# Designing an antibody Fv against an Amphi-Trp domain-containing protein

The target is an Amphi-Trp domain-containing protein from [Candida] subhashii: MSQKESFELTIKADSSMGDVKELMENVLDLGGTIIEQTPEHNSLEIRLPRGKINDLDVSHVEHLQYVDDSKGETTTW

The starting Fv, with heavy (H:) and light (L:) chains each numbered sequentially: VH: EVQLVESGGGLVQPGGSLRLSCAASGFTFSDSFMHWVRQAPGKGLEWVAVVRPARGTTNYADSVKGRFTISADTSKNTAYLQMNSLRAEDTAVYYCSRSEIDENYYLDYWGQGTLVTVSS VL: DIQMTQSPSSLSASVGDRVTITCRASQDIRKQLAWYQQKPGKAPKLLIYSADTLQSGVPSRFSGSRSGTDFTLTISSLQPEDFATYYCQQGFGIPLQLTFGQGTKVEIK

All structures and binding effects described here are computed predictions, and none comes from an experiment.

1. L:P95M is predicted to be advantageous and becomes the working design. L:Pro95, in CDR-L3, has no consistent contact with the target, whereas the longer, more flexible methionine reaches target Gln37. Its neighbor L:Ile94 gives up target Met24, Ile34 and Gln37, so the gain may reflect a better-seated loop more than added packing.

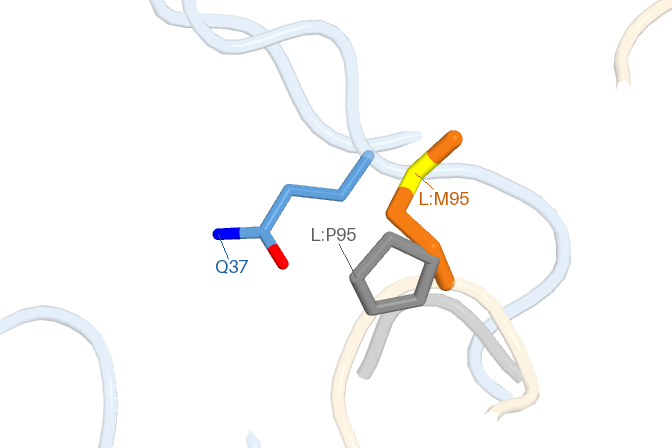
L:P95M near target Gln37, with the old side chain in gray, the new one in orange and the target in blue. The close-ups each come from a single predicted structure, whose polar contacts are dashed; the discussion ignores those that don't recur across predictions.

2. H:N104P is predicted to be severely damaging. H:Asn104, in CDR-H3, hydrogen bonds to the backbone of Ile34 in a target strand. Proline cannot donate that bond and also restricts the loop, either of which could explain why no reliable binding arrangement emerges.

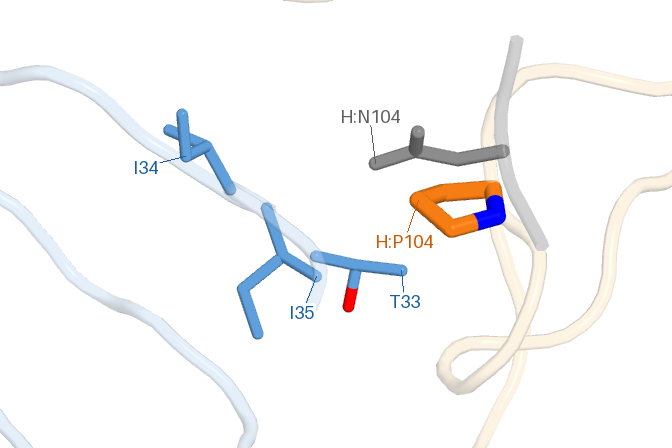
H:N104P beside target Thr33, Ile34 and Ile35.

3. L:R30G is expected to reduce affinity sharply. L:Arg30, in CDR-L1, lies against Glu25 and forms a salt bridge with Asp29 on the target's helix. Glycine does neither, and L:Gln32 and L:Phe92 also lose contact with target Leu28 and Glu25, respectively. The long, positive side chain appears to anchor the light chain on this acidic patch.

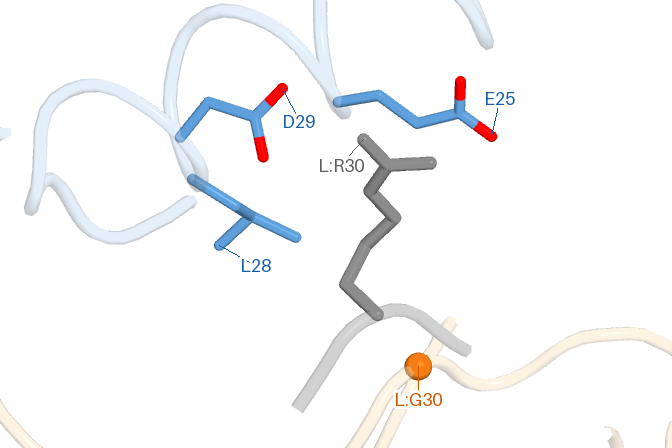
L:R30G with target Glu25, Leu28 and Asp29.

4. H:N104V is disfavored by the calculation. Valine rests against target Thr33, but its nonpolar side chain cannot bond to the backbone of target Ile34. H:Tyr105 takes over that hydrogen bond, apparently without making up for the missing asparagine.

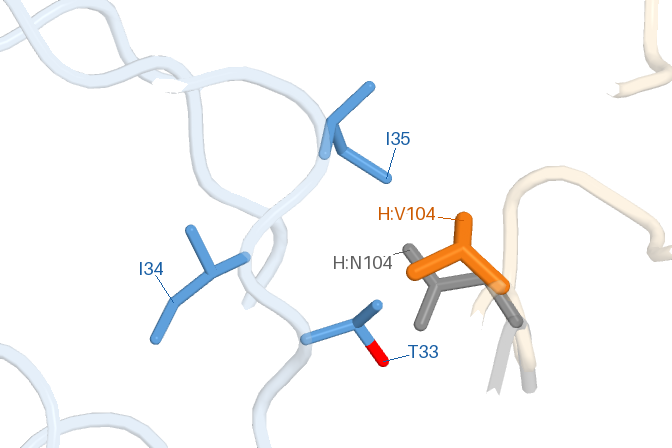
H:N104V next to target Thr33, Ile34 and Ile35.

5. The L:F92L variant is predicted to bind more weakly. In CDR-L3, L:Phe92 spreads across Lys21, Glu25 and Leu28 of the target's helix, while leucine only grazes Leu28. Hydrophobicity alone seems insufficient here without the breadth of the aromatic ring.

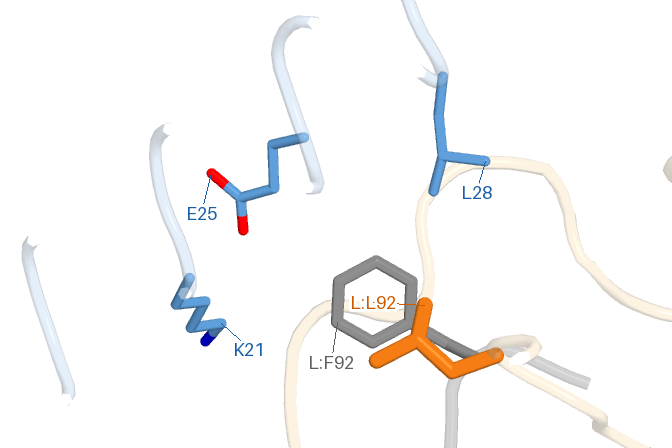
L:F92L with target Lys21, Glu25 and Leu28.

6. H:N104S is strongly disfavored, and the calculation cannot place the antibody with confidence. Serine can donate a hydrogen bond, but it is shorter than asparagine and may not reach the backbone of target Ile34.

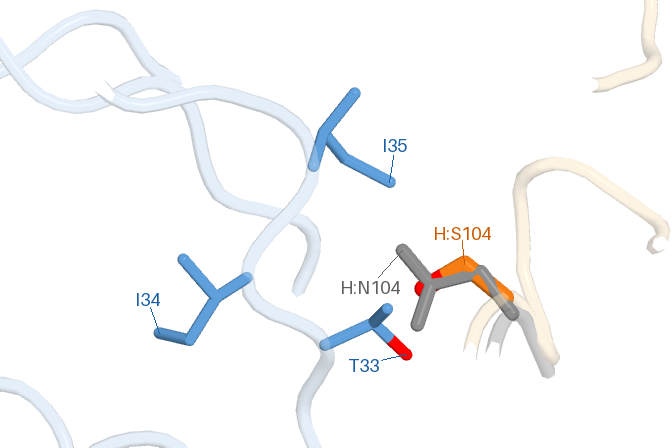
H:N104S alongside target Thr33, Ile34 and Ile35.

7. H:D102N is predicted to be tolerated, but with no clear gain the working design keeps aspartate. H:Asp102, in CDR-H3, makes backbone hydrogen bonds with target Lys4 and Thr33 and lies against target Arg47, forming a salt bridge. Asparagine replaces the bridge with a hydrogen bond and preserves the rest, suggesting that shape and polarity matter more than charge.

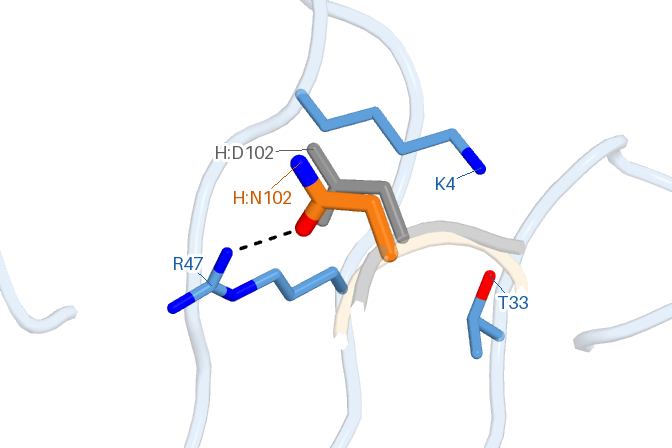
H:D102N among target Lys4, Thr33 and Arg47.

8. H:D102Y is expected to reduce affinity. The antibody docks differently, with tyrosine against Met24 and Leu28 of the target's helix and hydrogen bonded to its Glu25. The bulky ring probably fits poorly in aspartate's place beside target Arg47, and the new contacts do not seem to compensate.

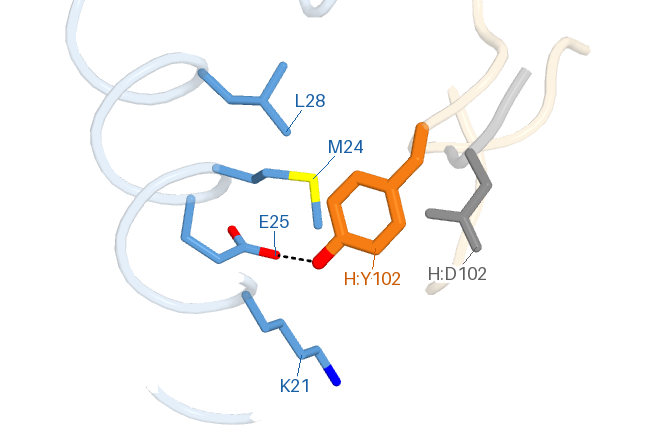
H:D102Y near target Lys21, Met24, Glu25 and Leu28, with the old binder laid onto the new pose.

9. L:L96F leaves predicted affinity about the same and is not kept. In CDR-L3, leucine only brushes target Ile35, while phenylalanine settles against both Ile35 and Glu36. The contacts do not explain why this fuller packing brings no benefit.

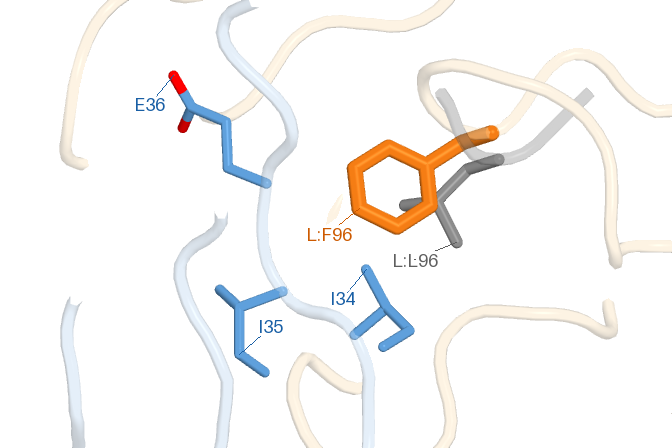
L:L96F beside target Ile34, Ile35 and Glu36.

10. With H:D102V, the antibody is predicted to bind far more weakly, and no dependable complex is found. Valine offers target Arg47 neither aspartate's salt bridge nor asparagine's hydrogen bond. Its branching close to the main chain may also disturb the backbone bonds with target Lys4 and Thr33.

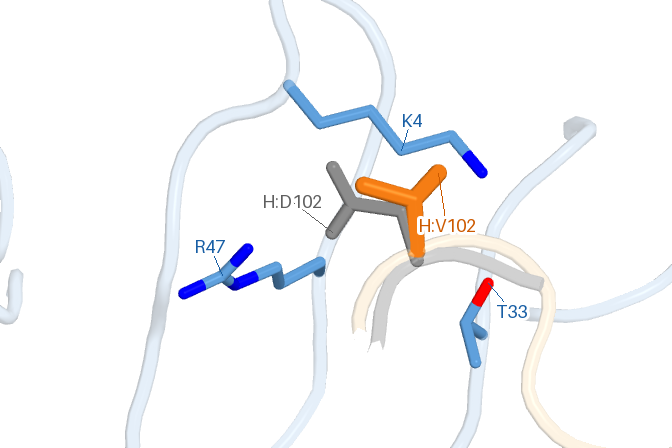
H:D102V laid onto the earlier design's pose, with target Lys4, Thr33 and Arg47.

11. H:R55Y is predicted to be highly damaging. H:Arg55, in CDR-H2, forms a salt bridge with Glu45 on a target strand. Tyrosine removes the positive charge and adds a rigid ring, a plausible reason why the antibody's placement becomes uncertain.

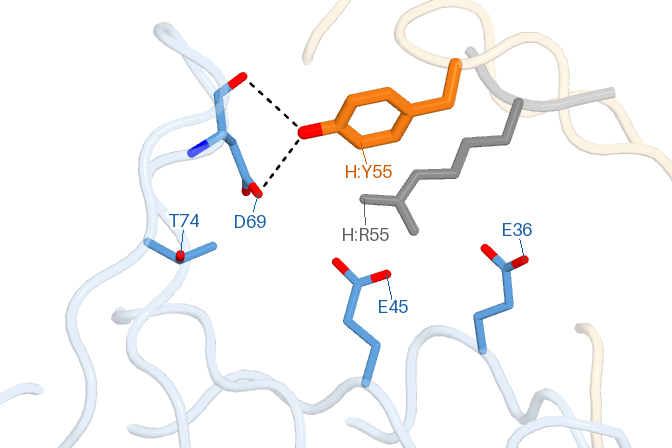
H:R55Y with target Glu36, Glu45, Asp69 and Thr74.

12. The calculation heavily disfavors H:N104L and finds no convincing binding mode. Leucine is close to asparagine in size and shape but lacks the amide that bonds to the backbone of target Ile34. Filling the space is apparently not enough.

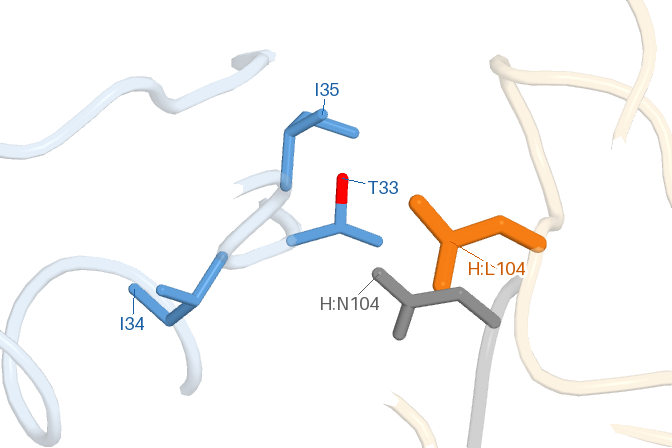
H:N104L near target Thr33, Ile34 and Ile35.

13. H:F33I is expected to reduce affinity greatly. H:Phe33, in CDR-H1, sits against target Ile35, whereas isoleucine holds no lasting contact. H:Arg52 now leans on target Ile35 and L:Ile94 on target Gln37, but neither seems to replace a flat ring covering a hydrophobic side chain.

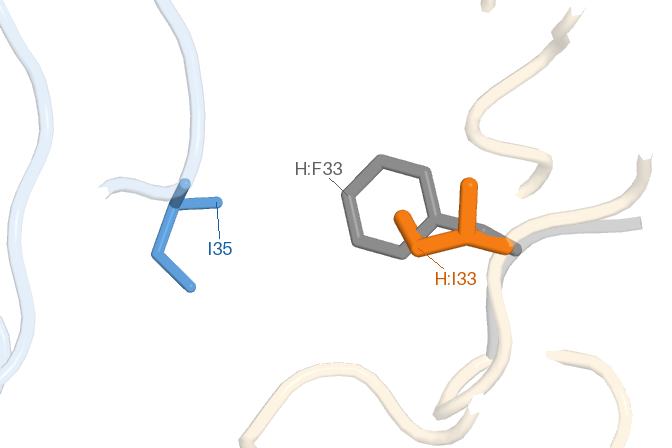
H:F33I beside target Ile35.

14. H:R52G is predicted to weaken binding drastically. H:Arg52, in CDR-H2, forms salt bridges with target Glu36 and Glu45. Glycine removes that charge pairing and may loosen the loop, which could be why the variant has no trustworthy docked structure.

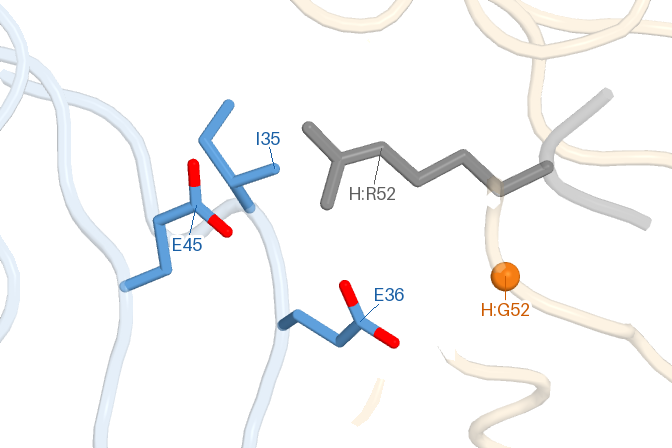
H:R52G with target Ile35, Glu36 and Glu45.

15. H:R55A is disfavored by the calculation. The salt bridge to target Glu45 disappears, leaving alanine in marginal contact with target Glu36. The penalty is smaller than with tyrosine, suggesting that losing the charge is costly and that a bulky ring adds to the cost.

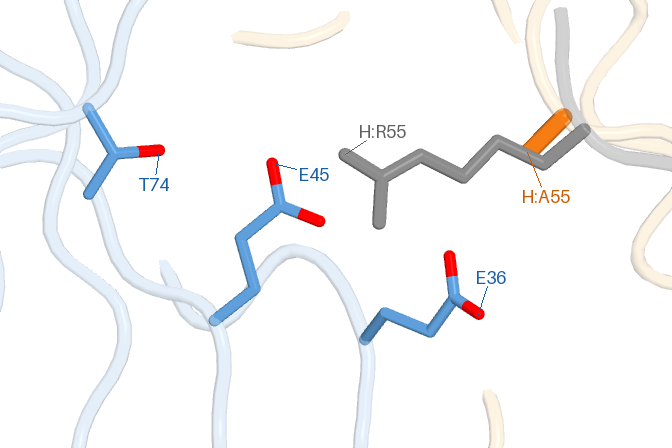
H:R55A near target Glu36, Glu45 and Thr74.

16. L:Q97G is expected to enhance affinity and joins L:P95M in the working design. Neither glutamine nor glycine engages the target consistently from this CDR-L3 position, but L:Asp28 in CDR-L1 gains a backbone hydrogen bond with target Lys21. The effect is probably indirect, with glycine's flexibility letting the light-chain loops settle against the helix.

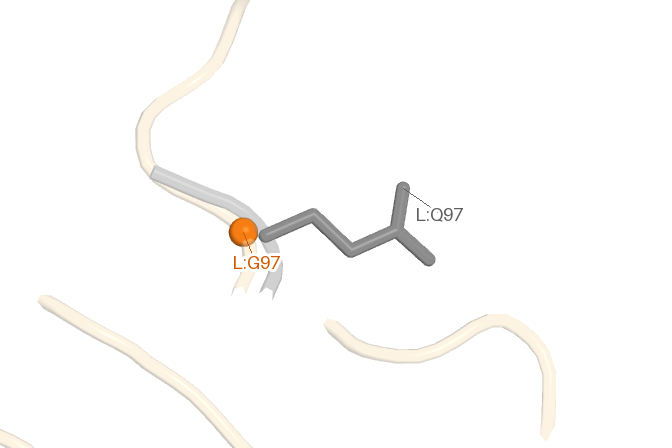
L:Q97G, with no target residue close enough to be drawn.

17. L:I94D is predicted to be very damaging, leaving no well-defined complex. In the working design, L:Ile94 has no persistent target contact, so lost contacts do not explain the result. One possibility is that a charge near target Met24 is costly to bury, and another is that isoleucine helps shape CDR-L3.

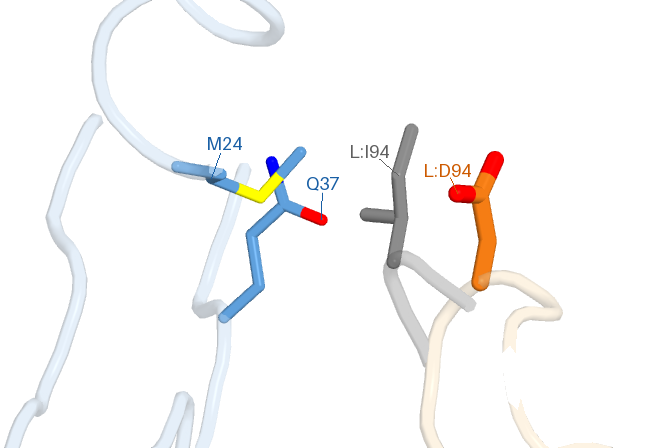
L:I94D with target Met24 and Gln37.

18. The L:G93N variant is predicted to bind more tightly and becomes the working design. In CDR-L3, glycine just skims target Met24, while asparagine also makes light contact with target Ile34 and Gln37. Elsewhere, H:Ile101 gains packing against target Arg47, and H:Asp102 loses its backbone bond with target Thr33. The benefit may come from a small adjustment across the interface, as no single contact clearly accounts for it.

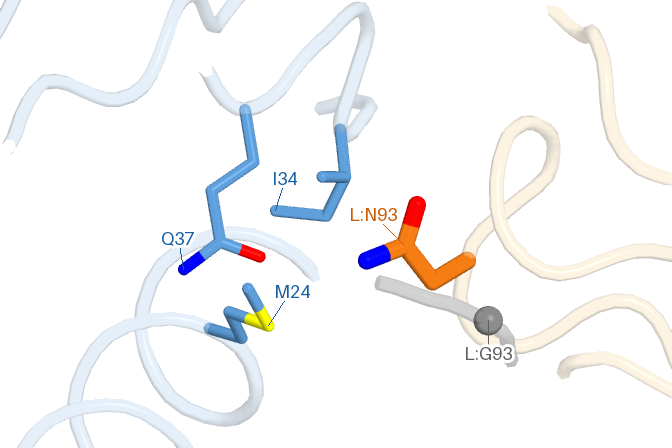
L:G93N among target Met24, Ile34 and Gln37.

The best design overall carries L:G93N/L:P95M/L:Q97G. It is predicted to bind far more tightly than the starting Fv, although confidence in its modelled interface is moderate.

Its sequence is: VH: EVQLVESGGGLVQPGGSLRLSCAASGFTFSDSFMHWVRQAPGKGLEWVAVVRPARGTTNYADSVKGRFTISADTSKNTAYLQMNSLRAEDTAVYYCSRSEIDENYYLDYWGQGTLVTVSS VL: DIQMTQSPSSLSASVGDRVTITCRASQDIRKQLAWYQQKPGKAPKLLIYSADTLQSGVPSRFSGSRSGTDFTLTISSLQPEDFATYYCQQGFNIMLGLTFGQGTKVEIK

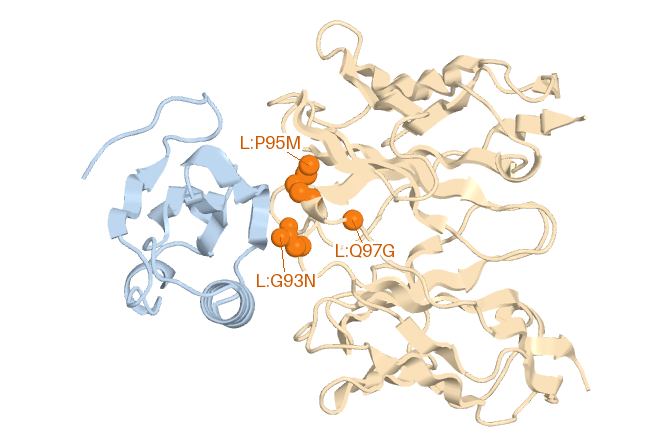
The whole final complex, with the target in pale blue, the binder in pale orange and the side chains of L:G93N/L:P95M/L:Q97G as orange spheres.

Against the target's strands, the predictions favor keeping the heavy chain's chemistry. H:Arg52 supplies positive charge for target Glu36 and Glu45, and H:Arg55 for Glu45, while aromatic H:Phe33 covers target Ile35 together with H:Ile101. Position H:102 suits a compact polar residue, aspartate or asparagine, facing target Arg47. At H:104, asparagine's bond to the target Ile34 backbone is favored over every replacement tried.

Against the helix, they favor a long, positive side chain at L:30 for target Asp29 and a broad aromatic ring at L:92 over target Lys21, Met24, Glu25 and Leu28. All the predicted gains come from CDR-L3: asparagine at L:93, glycine at L:97 and methionine at L:95, which lies against target Glu36 in the final model.

The calculations argue against removing these arginines, trading H:Phe33 or L:Phe92 for smaller aliphatic residues, putting valine or tyrosine at H:102, or introducing aspartate at L:94.